# Interface mutations in a minibinder against a DUF4440 protein

A helical phenylalanine, with a second one a turn away, marks the binding site on the target, a DUF4440 domain-containing protein from Actinomycetota. The binder is a 64-residue miniprotein. Nothing is measured in a laboratory: structures are predicted, and each effect is judged computationally from the modelled interface.

Target sequence: MDATAGIHEGNEKFKRAVREADSATPPSLYTRDGKILPPNADAVSGSDSIADFWESFFELGITEARPVTQEVIPMGEYALEVGEFSVFSKDDLVDRGKIMVLWKKEDGVWKMHRDTWNSSVPLPEP

Starting binder sequence: GVRPNFNPEVQRRILKAIKKDLAADGSLTDDERRTAFRKARNALVGPENDISDEELDALWESLN

Predicted structure:
């Protein structure tokens, strides 16, 4: 499966997990040594920590995340995705921003290897 | 563990969405509503940053 199709499948699985508040599936969407690199926080690695991170996300009432891929740069067993995201609590857009995700083909499956994003919502003025 | 750490404006949007849901839930008493709002606020900013009932009510009123 080419990188673009594999990234699409991975993103669709992630979107479903958010919609269903499923914190058990997301660790399997990352490589064995995959990391979440969130803004304003330490990196997250390991299946239990990845599950806990996304469980915290769902506990805030977030019900939908919409990654939109704009660019895929394949590099053999790796691929770099650049794109945007939107995050919703029911019908309310609460965050939007940019993603840059390094994907890796692991055991024939495209998985997130380094998952990073940052908000495009401006900080409040001082 | 590590939790999402949103910028202050995103935090405000999340709390406003939570307020909207709690205000629309006719099954909650005032005490249940306040408890749920406090729990959500503390999950967002960290439980060690808890605030008084008066401060929590002021925060609620500011989210419009």
């Amino acid at each position: 499966m080419d990188a673009t199709a594999g990234i699409h499948e991975g993103n669709e699985k992630f979107k479903r997990a958010v919609r269903e508040a499923d914190s058990a599936t997301p660790p399997s969407l990352y490589t064995r040594d995959g990391k979440i690199l969130p803004p304003n926080a330490d990196a997250v690695s390991g299946s239990d920590s990845i599950a806990d991170f996304w469980e915290s996300f769902f506990e805030l009432g977030i019900t939908e995340a919409r990654p939109v891929t704009q660019e895929v740069i394949p590099m053999g067993e790796y691929a770099l995705e650049v794109g945007e995201f939107s995050v919703f609590s029911k019908d309310d857009l609460v965050d939007r921003g940019k993603i840059m995700v390094l994907w890796k083909k692991e055991d024939g499956v495209w998985k997130m290897h380094r998952d990073t994003w940052n908000s495009s919502v401006p900080l409040p003025e001082p | 563990g590590v939790r999402p750490n949103f910028n202050p404006e995103v935090q405000r949007r999340i709390l406003k969405a939570i307020k909207k849901d709690l205000a629309a839930d006719g099954s909650l008493t005032d005490d249940e509503r306040r408890t749920a709002f406090r729990k959500a606020r503390n999950a967002l900013v960290g439980p060690e940053n808890d605030i008084s009932d008066e401060e929590l009510d002021a925060l609620w009123e500011s989210l419009n």

The binder's N-terminal loop initially lies across target Phe53, Phe57 and Leu60. Its first helix runs past target Val121, Val94 and Asp92, and its second reaches target Leu60. All mutations are in the binder, and each trial is built on and compared with the working design, the best sequence up to that point.

## 1. p.Glu9Leu/p.Asp21Trp

Binding after p.Glu9Leu/p.Asp21Trp is predicted to be much weaker. In the binder's first helix, Glu9 rests against target Val121, and Asp21 forms a salt bridge with target Lys90. The mutant cannot be placed reliably. Trading that charge pair for a bulky indole may be costly, but neither mutation is isolated.

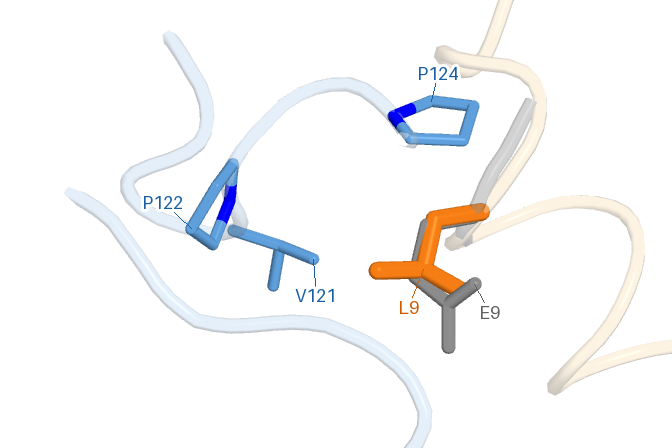
The p.Glu9Leu site, with the old side chain gray, the new one orange, and target Val121, Pro122 and Pro124 blue. In every panel, a dashed line is a polar contact in that particular model; a bond that most other predictions lack is treated as absent in the text.

## 2. p.Pro4Gln/p.Glu9Gln

With p.Pro4Gln/p.Glu9Gln, the modelled complex seems far more loosely bound. Pro4, in the binder's loop, sits against target Phe53, Ser56 and Phe57. Glutamine still meets both rings and hydrogen-bonds to target Ser56 and the Phe53 backbone, while binder residue 9 shifts from target Val121 to Pro124. The new bonds may not repay the loss of proline's rigidity, although either mutation could be responsible.

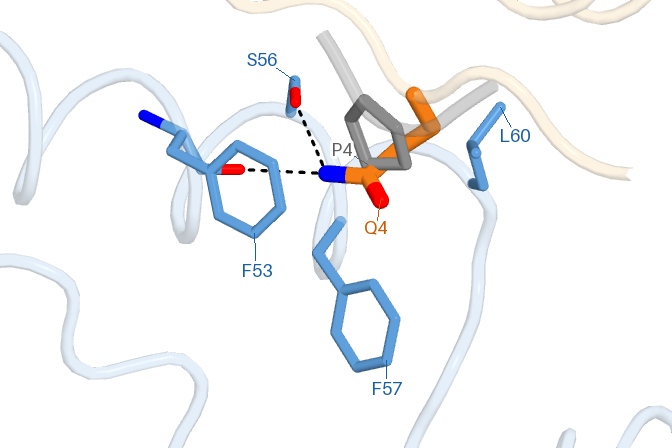
The p.Pro4Gln site with target Phe53, Ser56, Phe57 and Leu60.

## 3. p.Glu9Ile/p.Arg13Ser

The pair p.Glu9Ile/p.Arg13Ser reads as a predicted loss for binding. Binder Ile9 keeps target Val121 and adds Pro124. One turn along, binder Arg13 spans target Val94 and Val121, whereas serine reaches only Val94. Arginine's long side chain plausibly covers these valines better, though the two effects cannot be separated.

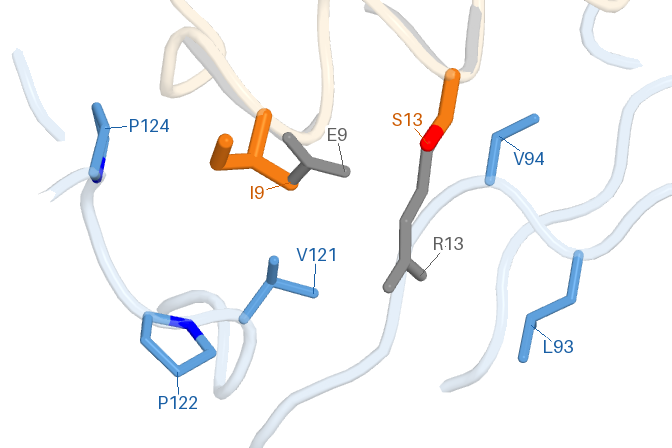
The p.Glu9Ile/p.Arg13Ser sites with target Val94, Val121 and Pro124.

## 4. p.Arg3Ala/p.Asn7Tyr

Introducing p.Arg3Ala/p.Asn7Tyr is expected to lower affinity for the target sharply. In the binder's loop, Arg3 only grazes target Ala41, Phe53 and Ser56, while Asn7 hydrogen-bonds to the backbone of target Val121 and leans on Leu123. No dependable arrangement emerges for the mutant. Tyrosine probably cannot reproduce the short amide's bond, and removing arginine may also contribute.

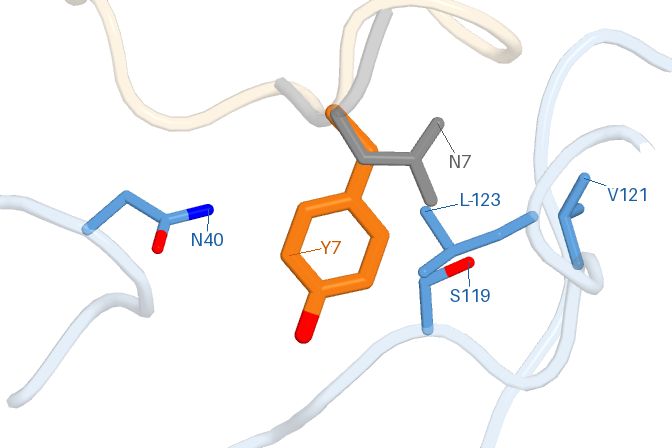
The p.Asn7Tyr site with target Asn40, Ser119, Val121 and Leu123.

## 5. p.Val10Tyr

Predicted binding after p.Val10Tyr is much weaker. Val10, on the binder's first helix, nestles against target Asp95 and Val121. The mutant's position on the target is uncertain, but a reasonable inference is that a space suited to valine cannot hold a phenol ring.

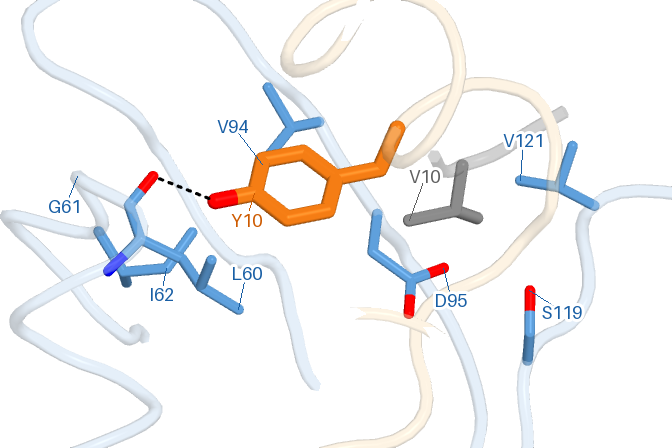
The p.Val10Tyr site with target Val94, Asp95, Ser119 and Val121.

## 6. p.Lys20Glu

With p.Lys20Glu, the computed complex seems much more loosely bound. Lys20, late in the binder's first helix, forms a salt bridge with target Asp92. Glutamate puts a negative charge beside that carboxylate, probably turning attraction into repulsion.

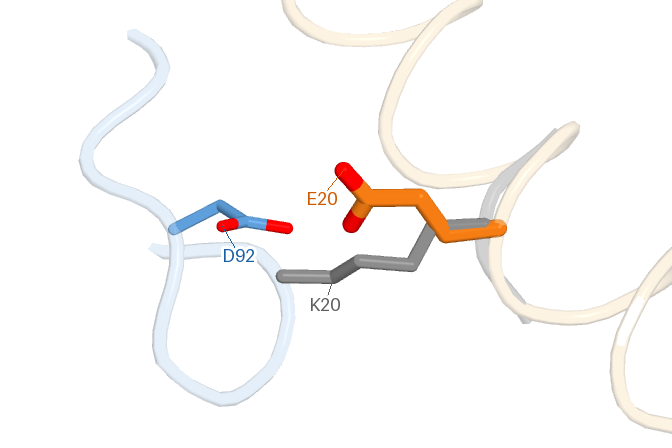
The p.Lys20Glu site with target Asp92.

## 7. p.Ala40Thr

The mutation p.Ala40Thr amounts to a predicted gain for binding and is carried forward, replacing the starting sequence as the working design. Ala40, in the binder's second helix, has marginal contact with target Leu60, and threonine only brushes Glu59 and Leu60. Such light contacts do not explain the gain.

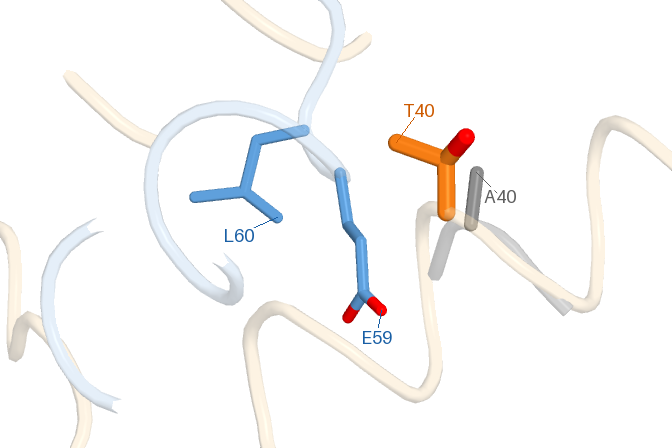
The p.Ala40Thr site with target Glu59 and Leu60.

## 8. p.Ile14Leu

In the binder, p.Ile14Leu is expected to lower affinity for the target. Ile14 of the first helix meets target Val94. Leucine keeps that contact and adds target Ile62, while binder Pro4 gains target Leu60. The added contacts do not account for the loss; isoleucine's β-branched shape may simply fit better.

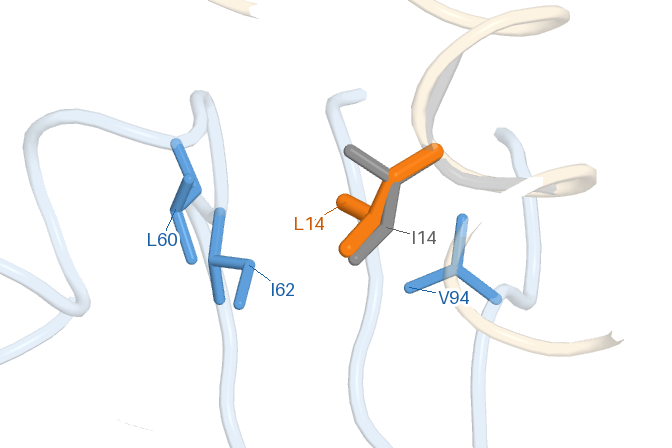
The p.Ile14Leu site with target Leu60, Ile62 and Val94.

## 9. p.Val2Trp

Binding after p.Val2Trp is computed to be weaker. In the working design, Val2 of the loop lies against target Asp42 and Val44. Tryptophan instead occupies target Pro38, Phe53, Ser56 and Phe57, and binder Pro4 loses its hold on Phe53, Ser56 and Phe57. The indole appears to compete for a surface that proline already serves.

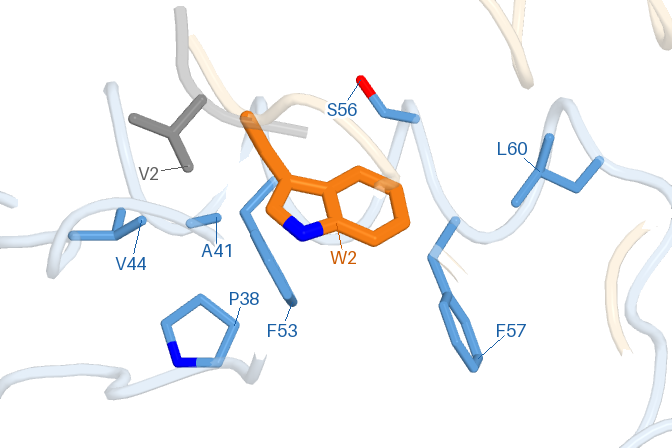
The p.Val2Trp site with target Pro38, Val44, Phe53, Ser56 and Phe57.

## 10. p.Arg13Lys

With p.Arg13Lys, the modelled complex seems more loosely bound. Lysine preserves the charge and the contact with target Val94 but, like serine earlier, loses target Val121. This suggests that arginine's reach and broad guanidinium group supply something that positive charge alone does not.

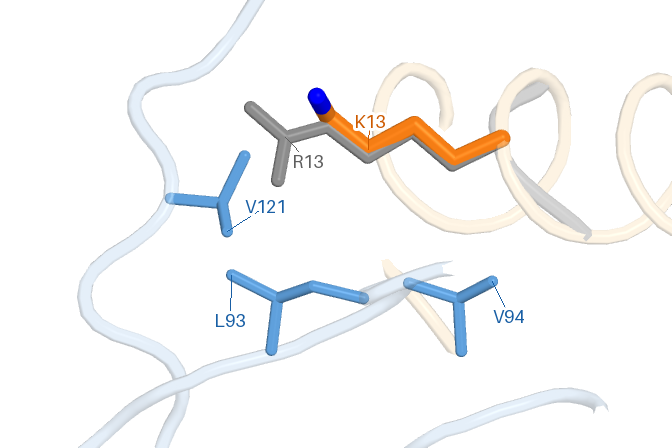
The p.Arg13Lys site with target Leu93, Val94 and Val121.

## 11. p.Lys20Ala/p.Ala43Asp

Taken together, p.Lys20Ala/p.Ala43Asp is a predicted gain for binding, and both mutations enter the working design. Binder Ala20 gives up the salt bridge to target Asp92 and finds no lasting partner. In the binder's second helix, Ala43 skims target Leu60, whereas Asp43 sits near the similarly charged target Glu59. Both changes look unfavorable, so the contacts leave the result unexplained. It does hint that the earlier p.Lys20Glu penalty owes more to repulsion than to the missing bridge.

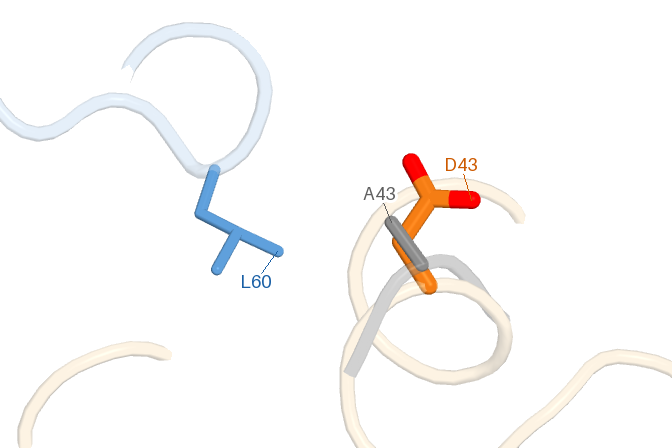
The p.Ala43Asp site with target Leu60.

## 12. p.Asn5Arg/p.Ala20Lys

Introducing p.Asn5Arg/p.Ala20Lys is expected to raise affinity for the target, and both mutations are kept. In the binder's loop, Arg5 stays against target Asn40 but lacks the hydrogen bonds that asparagine makes there. Binder Lys20 restores the salt bridge to target Asp92. That recovered pair is a plausible source of the gain, but neither mutation is tested alone.

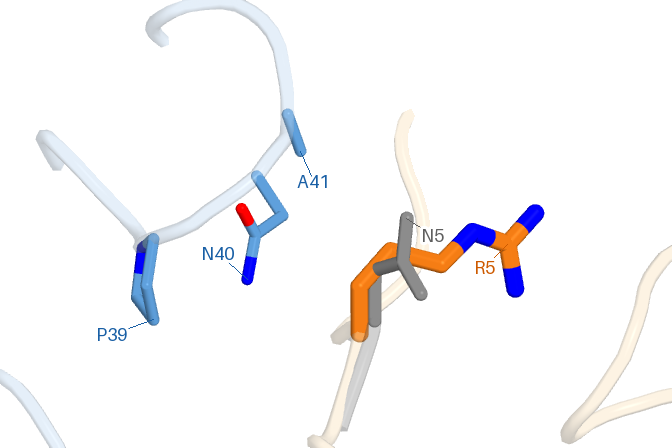
The p.Asn5Arg site with target Pro39, Asn40 and Ala41.

## 13. p.Arg3Trp

Binding after p.Arg3Trp is predicted to be far weaker. Binder Arg3 has only glancing contacts, and tryptophan makes no persistent ones. However, binder Val2 loses target Asp42, Val44 and Phe53, while binder Arg5 gains target Phe53 and a hydrogen bond to Ser56. A peripheral residue thus seems to influence how the whole loop sits.

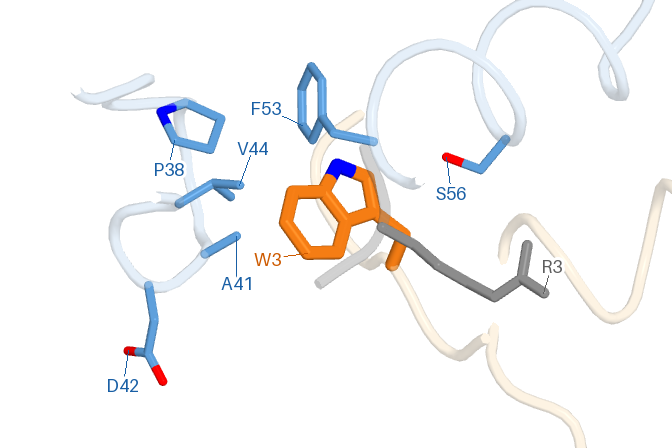
The p.Arg3Trp site with target Ala41, Asp42, Val44, Phe53 and Ser56.

## 14. p.Arg3His

With p.Arg3His, the predicted complex seems more loosely bound. Histidine also fails to engage the target steadily. Binder Val2 leaves target Asp42 and Val44, and binder Pro4 leaves target Ser56, again suggesting that arginine helps position its neighbors.

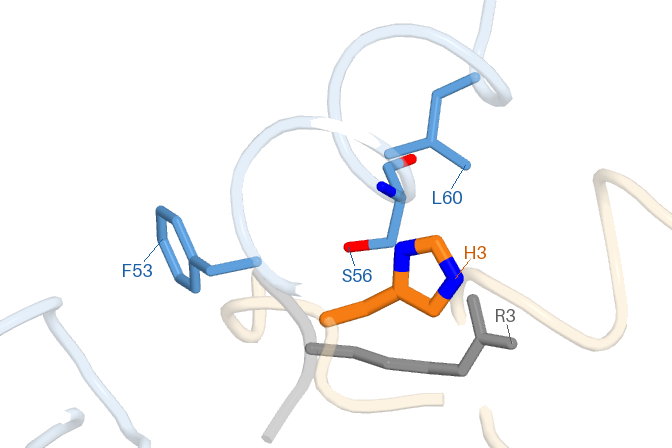
The p.Arg3His site with target Phe53, Ser56 and Leu60.

## 15. p.Asn7Phe/p.Glu9Leu

The pair p.Asn7Phe/p.Glu9Leu registers as a large predicted loss for binding. Phenylalanine's side chain cannot replace the hydrogen bond from binder Asn7 to the target Val121 backbone, and leucine removes a charge beside that valine. The modelled complex is too uncertain to assign new contacts, and either mutation could be responsible.

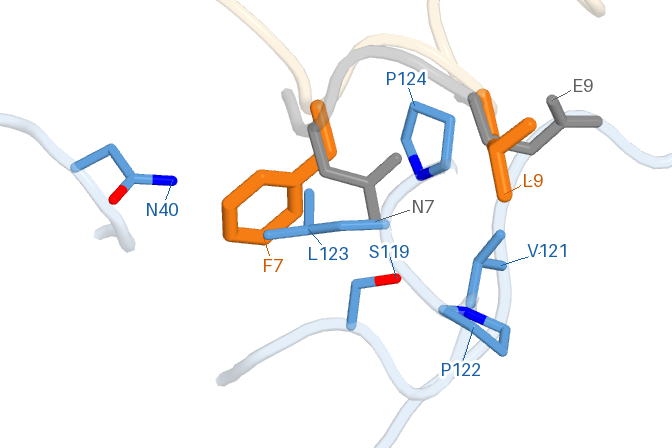
The p.Asn7Phe/p.Glu9Leu sites with target Asn40, Val121, Leu123 and Pro124.

## 16. p.Val2Ile/p.Pro4Ile

In the binder, p.Val2Ile/p.Pro4Ile is expected to lower affinity for the target. Binder Ile2 retains target Val44 and Phe53 but loses Asp42. Binder Ile4 keeps both target phenylalanines and exchanges Ser56 for Pro38 and Pro39, while binder Arg5 gains a backbone hydrogen bond to target Asn40. Hydrophobicity alone appears insufficient, perhaps because the loop depends on compact side chains or on proline's constraint.

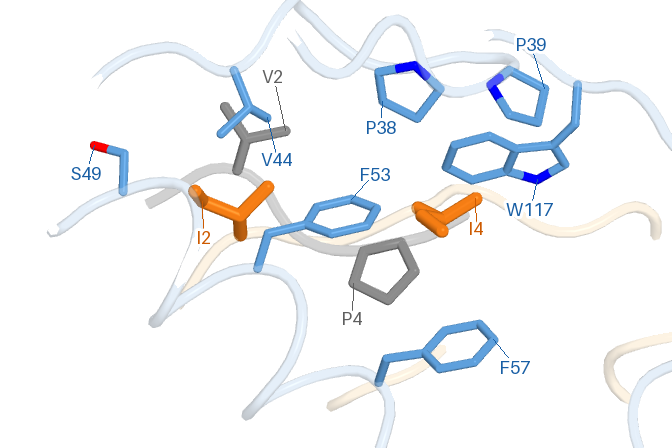
The p.Val2Ile/p.Pro4Ile sites with target Pro38, Pro39, Val44, Phe53 and Phe57.

## The final design and the target's preferences

The best design comes from trial 12. It carries p.Asn5Arg/p.Ala40Thr/p.Ala43Asp and is predicted to bind far better than the start.

Final binder sequence: GVRPRFNPEVQRRILKAIKKDLAADGSLTDDERRTAFRKTRNDLVGPENDISDEELDALWESLN

Its interface is modelled with confidence and includes a salt bridge, absent at the start, between binder Lys39 and target Glu59.

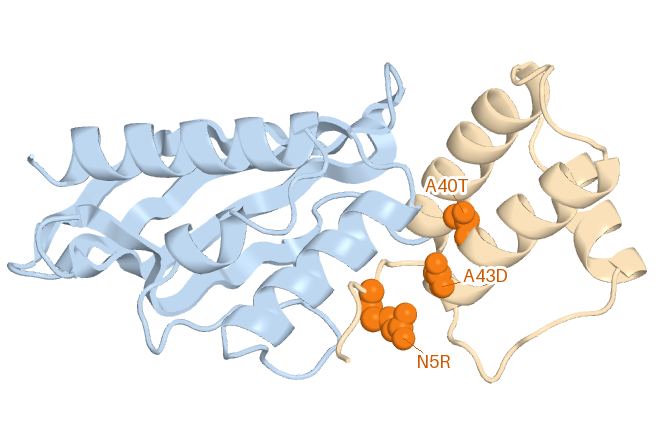
The whole final complex, with the target pale blue, the binder pale orange, and side chains that differ from the start as orange spheres.

The predictions favor an interface carried by the binder's N-terminal loop and first helix. In the loop, they favor compact Val2 and Pro4 around target Phe53, arginine between them, and a small hydrogen-bonding Asn7 at the target Val121 backbone, although positions 4 and 7 change only in paired mutations. Binder Phe6 and Leu44 provide nonpolar cover for target Leu60 but are untested.

Along the first helix, they favor β-branched Val10 and Ile14, a long Arg13 across target Val94 and Val121, and a positive Lys20 opposite target Asp92. Binder Glu9 and Asp21, the latter paired with target Lys90, are retained on less direct evidence. Polar residues at the second helix's edge accompany predicted gains, for unclear reasons. The changes to avoid in the binder are aromatic rings at positions 2, 3 and 10, probably also at 7, and a negative charge facing target Asp92.